The binder covers a largely helical surface, where many arginines lie alongside leucines, alanines and aromatic side chains. This surface belongs to a Complex 1 LYR protein domain-containing protein from the Closterium peracerosum-strigosum-littorale complex.

Target sequence: MPPPAPAQVLSLYRTLLREARRFQNYNIRHYAARRIHEGFAENRGMADPVKVEAAYEEGVRSLAVVRRQVVVCNMYAAPQPSVMEVDQPMARHSS

Starting binder, a 120-residue nanobody: QVQLQESGGGLVQAGGSLRLSCAASGSTLDYFEIGWYRQAPGKEREQVAGIFSNGLTRYADSVKGRFTISRDNDTVYLQMNSLKPEDTAVYYCAAEDLLEPGPNGESFYWGQGTQVTVSS

Modelled complex:
Amino acid sequence: MPPPAPAQVLSLYRTLLREARRFQNYNIRHYAARRIHEGFAENRGMADPVKVEAAYEEGVRSLAVVRRQVVVCNMYAAPQPSVMEVDQPMARHSS
Amino acid sequence: QVQLQESGGGLVQAGGSLRLSCAASGSTLDYFEIGWYRQAPGKEREQVAGIFSNGLTRYADSVKGRFTISRDNDTVYLQMNSLKPEDTAVYYCAAEDLLEPGPNGESFYWGQGTQVTVSS
Repeated sequence: MPPPAPAQVLSLYRTLLREARRFQNYNIRHYAARRIHEGFAENRGMADPVKVEAAYEEGVRSLAVVRRQVVVCNMYAAPQPSVMEVDQPMARHSS
Repeated sequence: QVQLQESGGGLVQAGGSLRLSCAASGSTLDYFEIGWYRQAPGKEREQVAGIFSNGLTRYADSVKGRFTISRDNDTVYLQMNSLKPEDTAVYYCAAEDLLEPGPNGESFYWGQGTQVTVSS
């Protein structure tokens, strides 16, 4: 498969943030946004086509996960954080 | 609430260079795209370039290789080299909040615009 175009990468980034926007809980929303931001920053300037394609595919999988977790998190209060990109702190309240 | 102030427009001969600046204030800009749009007479406004807080950038095809967007804290610059008469337009700084809409539901903020005129 051809490597993703830069426009596809940016579209994915914007789409991930728009999906993260849907988390009703402020702390979960901002944690998800921070993880998205940092993930794309870490991969900025990556030149190896194989690594670029792998990172893009990971982002696509993350989009599906975020979409599902938005539904779950907005519907149910979890006793501990979801294993999706919200892997933190069991001792704190989220609000 | 984001406030945007452009500067640096003017008249330049074809082949010349200009540097536009956009000072942004009023909010944290953690999840914004800040960029430059332009509108020539009789044409629709188009995005020229954008920069994200994580360093990602994008450019219109018509300016790739000639224009460079950069960011220093809350100031965004557009370096315009090898200018052509076709680049003549009003250039607007704009910011889009990708995560949190403003108090009135707005997520796009615009500057007042600065005229760039490239003479042949």

All structures and outcomes here come from computation, not measurement. Residues are numbered sequentially along each chain, without an antibody numbering scheme. Each design is made from, and compared with, the best one so far, called the parent sequence.

## Design 1

Q: What happens on mutating phenylalanine 52 to leucine in the binder's CDR2 loop?

A: Predicted binding is essentially unchanged, and the parent sequence stays. Phe52 rests against target Leu10, Tyr13 and Arg14, and leucine gives up only Arg14. Other contacts shift in both directions and may balance out: binder Asn54 loses its hydrogen bond to target Tyr13, while binder Ser107 gains one to target Arg21.

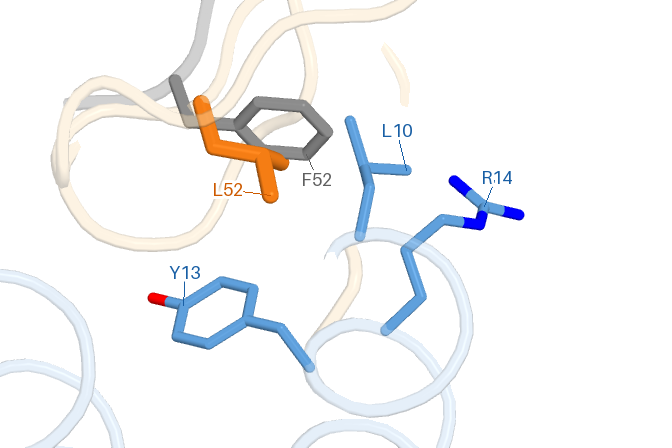
Phenylalanine 52 (gray) to leucine (orange), with target Leu10, Tyr13 and Arg14 in blue. Each close-up shows one of several predicted models, with close polar atoms joined by dashes; some don't hold up in repeat predictions, and the text doesn't count them.

## Design 2

Q: How does serine 53 to tyrosine, also in CDR2, fare?

A: It ranks lower and is dropped. Ser53 hydrogen-bonds to target His37. A bulky ring may not fit in its place, but the modelled pose is too uncertain to show this.

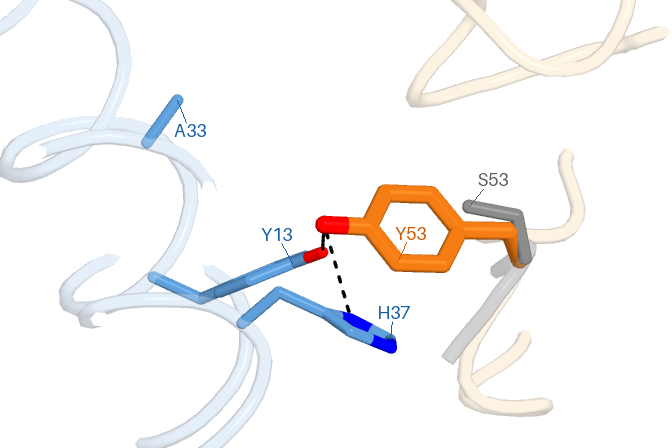
Serine 53 to tyrosine, with target Tyr13, Ala33 and His37.

## Design 3

Q: What does asparagine 54 to tyrosine do in the same loop?

A: The mutation is predicted to destabilize the complex and is not kept. Asn54 lies against target Tyr13, His37 and Ala41, with a hydrogen bond to Tyr13 and a backbone one to Arg44. Tyrosine may be too large here, though this design has no reliable pose to inspect.

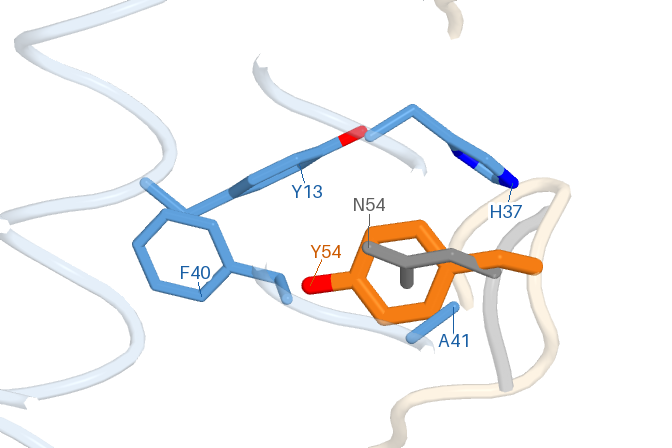
Asparagine 54 to tyrosine, with target Tyr13, His37, Phe40 and Ala41.

## Design 4

Q: In CDR1, what is the effect of tyrosine 31 to leucine?

A: Predicted binding is reduced, so tyrosine stays. Tyr31 lies across target Ala33, Arg34 and His37, a helical patch that plausibly suits a flat ring better than a branched chain. The new contacts cannot be assigned with confidence.

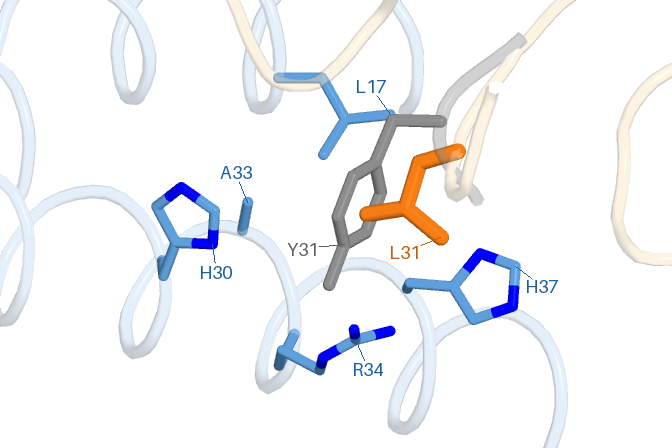
Tyrosine 31 to leucine, with target Ala33, Arg34 and His37.

## Design 5

Q: What follows from tyrosine 31 to asparagine?

A: This design is predicted to bind more weakly and is set aside. Its placement on the target is uncertain, but a short amide probably cannot cover target Ala33, Arg34 and His37 as the ring does.

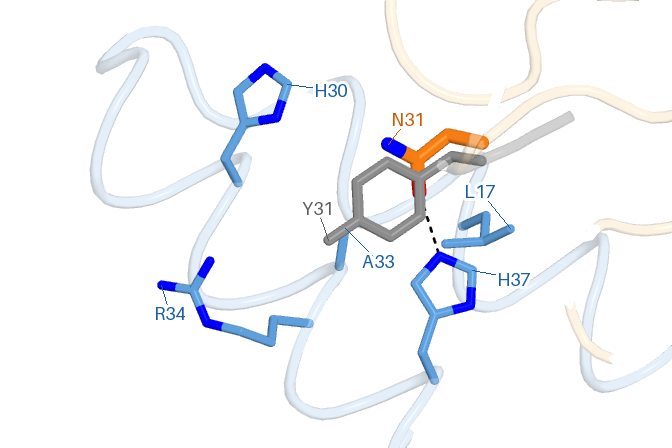
Tyrosine 31 to asparagine, with target Ala33, Arg34 and His37.

## Design 6

Q: In CDR3, how does leucine 98 to phenylalanine fare?

A: It ranks higher and becomes the parent sequence. Leu98 touches target Arg14 and Leu17, and phenylalanine keeps both while reaching Arg18. The broader ring likely suits the leucine and the hydrocarbon stems of the arginines. Binder Glu96 also gains a salt bridge to target Arg21, and binder Leu99 a backbone hydrogen bond to target Arg29, although the bond between binder Ser53 and target His37 is lost.

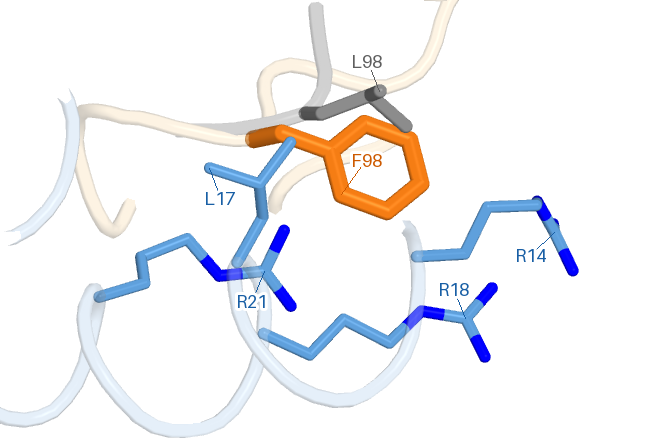
Leucine 98 to phenylalanine, with target Arg14, Leu17, Arg18 and Arg21.

## Design 7

Q: What does asparagine 54 to leucine do in CDR2?

A: Predicted binding is improved, and the mutation is carried forward. In the parent sequence, Asn54 hydrogen-bonds to target Tyr13 and touches His37. Leucine gives up that bond but nestles among target Tyr13, His37, Phe40, Ala41 and Arg44, with a backbone hydrogen bond to Arg44. Filling this largely nonpolar hollow appears to be worth more than the amide's polar contact.

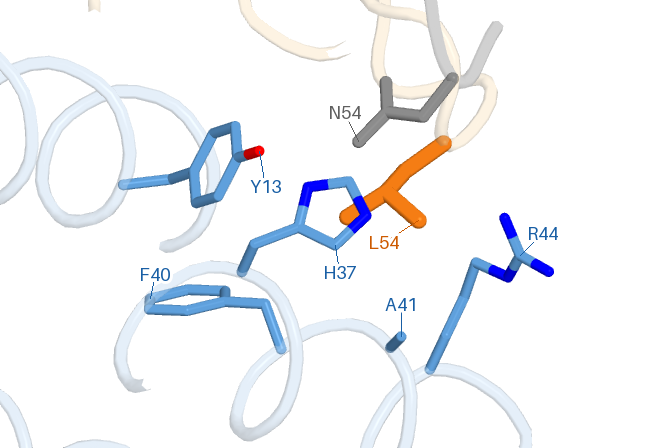
Asparagine 54 to leucine, with target Tyr13, His37, Phe40, Ala41 and Arg44.

## Design 8

Q: What is the effect of arginine 58 to tyrosine, further along CDR2?

A: The design is predicted to bind more tightly and takes over as the parent sequence. Both side chains lie against target Leu10 and Arg14, but Arg58 brings its positive charge close to that of Arg14. Neutral tyrosine presumably relieves the repulsion while preserving the packing. Gln47 in the binder's framework also gains a hydrogen bond to target Arg14.

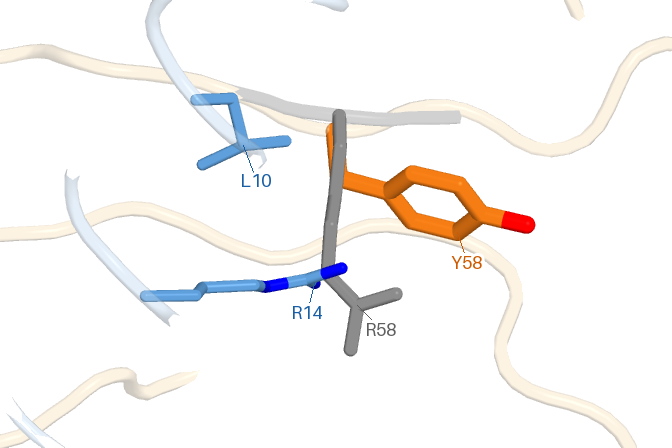
Arginine 58 to tyrosine, with target Leu10 and Arg14.

## Design 9

Q: How does glutamate 100 to aspartate, in CDR3, compare?

A: It ranks about level, so glutamate remains. Either acid forms a salt bridge with target Arg29 and a hydrogen bond to His30, suggesting that this site tolerates both lengths.

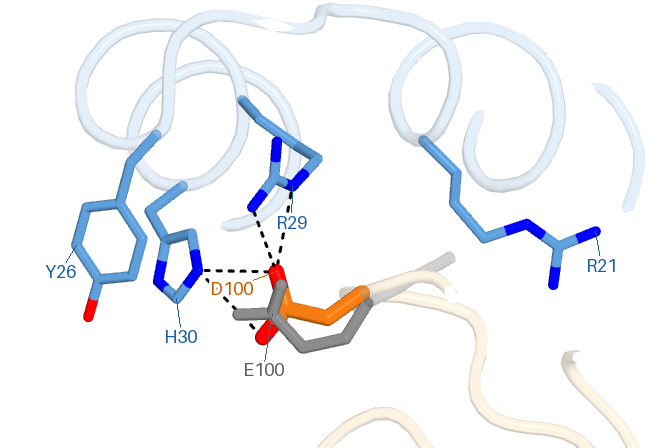
Glutamate 100 to aspartate, with target Arg21, Tyr26, Arg29 and His30.

## Design 10

Q: What happens with tyrosine 31 to aspartate in CDR1?

A: Predicted binding is sharply reduced, and the mutation is discarded. Tyr31 covers target Ala33 and His37, whereas aspartate only grazes His37. Binder Phe52 also loses target Arg14, and binder Leu54 loses target Tyr13 and Phe40. Together with the leucine and asparagine results, this points to a need for the ring.

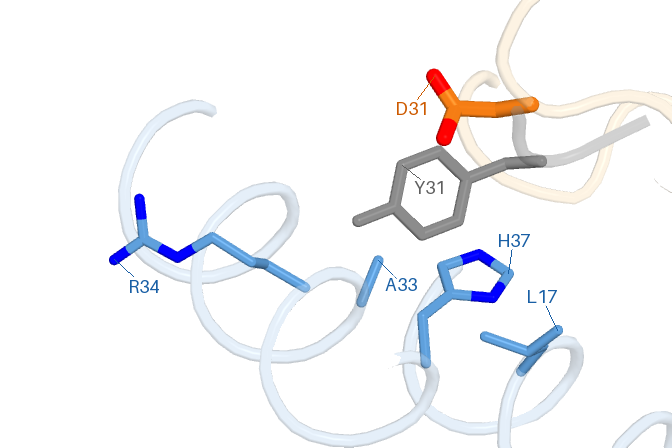
Tyrosine 31 to aspartate, with target Ala33, Arg34 and His37.

## Design 11

Q: In CDR2, what comes of leucine 54 to phenylalanine?

A: The design ranks lower, and leucine stays. The ring still meets target Tyr13, His37 and Arg44 but loses Phe40 and Ala41. As with tyrosine earlier, an aromatic side chain seems the wrong shape for this hollow.

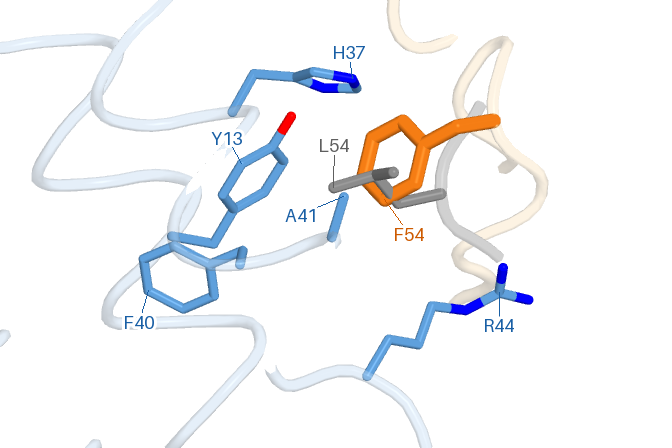
Leucine 54 to phenylalanine, with target Tyr13, His37, Phe40, Ala41 and Arg44.

## Design 12

Q: What does phenylalanine 98 to glutamate do in CDR3?

A: It is predicted to destabilize the complex greatly and is not kept. The ring's packing against target Arg14, Leu17 and Arg18 gives way to a hydrogen bond with Tyr13, and the binder shifts position. Salt bridges from binder Glu33 to target Arg14 and from binder Glu96 to target Arg18 disappear. Despite the nearby positive charges, this position apparently needs nonpolar bulk.

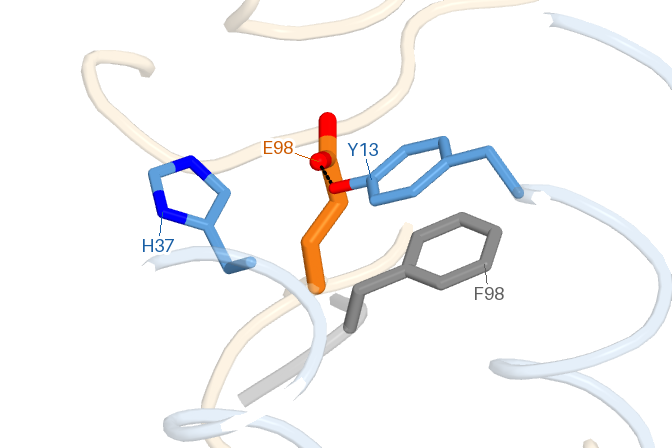
Phenylalanine 98 to glutamate, with the old binder overlaid on the new pose beside target Tyr13 and His37.

## Design 13

Q: How does phenylalanine 52 to tyrosine fare in CDR2?

A: It ranks far lower, so phenylalanine remains. Tyrosine keeps the packing against target Leu10, Tyr13 and Arg14 and adds a hydrogen bond to Arg14. These contacts do not explain the drop.

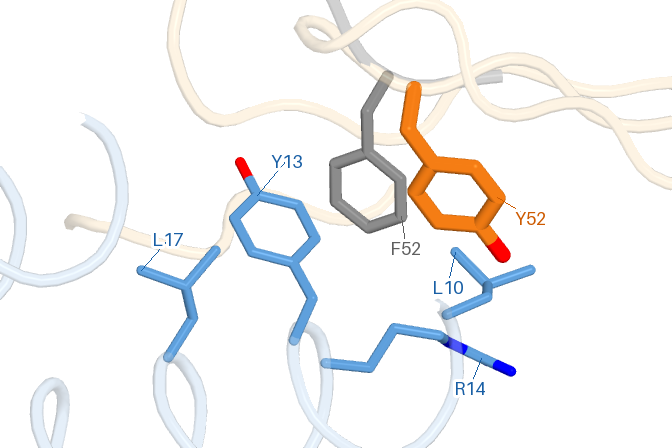
Phenylalanine 52 to tyrosine, with target Leu10, Tyr13, Arg14 and Leu17.

## Design 14

Q: What is the effect of leucine 54 to glutamine?

A: Weaker binding is predicted, and the parent sequence stands. Glutamine hydrogen-bonds to target Tyr13, as asparagine does, but loses leucine's packing against Phe40, Ala41 and Arg44. Again, a polar bond seems a poor trade for nonpolar fit.

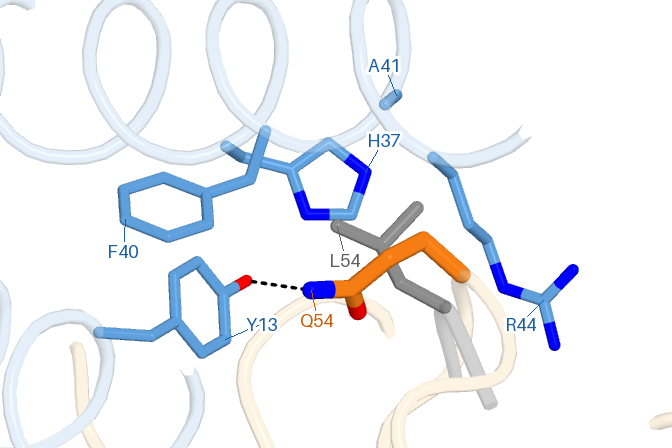
Leucine 54 to glutamine, with target Tyr13, His37, Phe40, Ala41 and Arg44.

## Design 15

Q: What follows from leucine 54 to alanine?

A: Predicted binding is greatly reduced, and the design is dropped. Alanine only brushes target Tyr13, His37 and Arg44 and no longer reaches Phe40 or Ala41. Its methyl group probably leaves the hollow mostly empty.

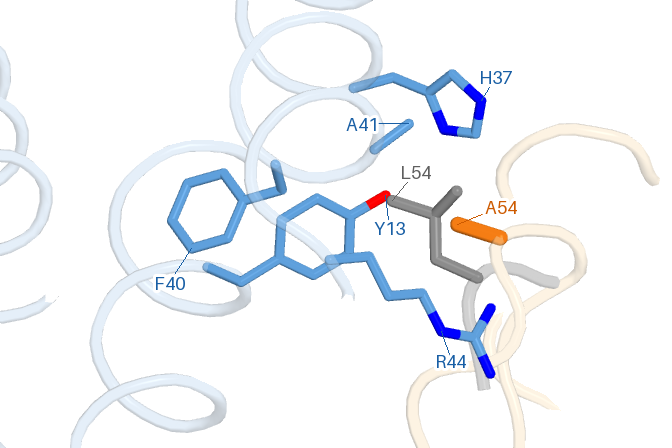
Leucine 54 to alanine, with target Tyr13, His37, Phe40, Ala41 and Arg44.

## Design 16

Q: How does leucine 56 to phenylalanine, in CDR2, compare?

A: Predicted binding is about the same, and leucine is retained. Leu56 touches target Tyr13, and phenylalanine adds Phe40 and Arg44. Wider contact therefore does not always raise a design's rank.

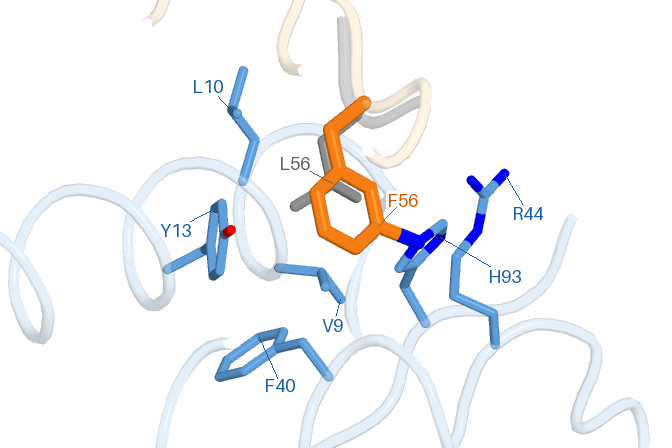
Leucine 56 to phenylalanine, with target Leu10, Tyr13, Phe40 and Arg44.

## What the predictions favor

The best design ranks far higher than the start and has a confidently predicted interface. It is Design 8, which combines leucine 98 to phenylalanine, asparagine 54 to leucine and arginine 58 to tyrosine.

Final sequence: QVQLQESGGGLVQAGGSLRLSCAASGSTLDYFEIGWYRQAPGKEREQVAGIFSLGLTYYADSVKGRFTISRDNDTVYLQMNSLKPEDTAVYYCAAEDFLEPGPNGESFYWGQGTQVTVSS

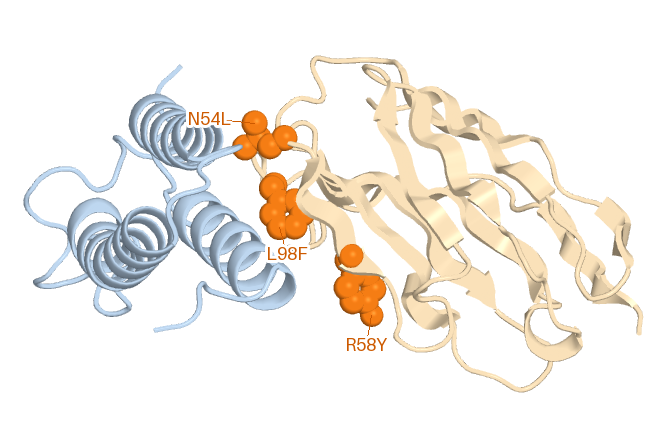
The final complex, with the target pale blue, the binder pale orange and the mutated side chains as orange spheres.

The predictions favor well-fitted nonpolar and aromatic side chains on the binder. These are leucine at 54, in the hollow lined by target Tyr13, His37, Phe40 and Ala41; phenylalanine at 98, over target Arg14, Leu17 and Arg18; and tyrosine at 31, against target Ala33 and His37. Beside target Leu10, they favor tyrosine over arginine at 58 and accept phenylalanine or leucine at 52. Position 56 also takes either of those two.

Binder acids complement this packing, with Glu33 paired to target Arg14, Glu96 to target Arg18 and Arg21, and either acid at 100 to target Arg29. The case for these charges rests on modelled contacts, since no design removes them.

The choices to avoid on the binder are a positive charge at 58, an acid at 98, loss of the ring at 31, tyrosine at 52 or 53, and a tiny, polar or aromatic side chain at 54.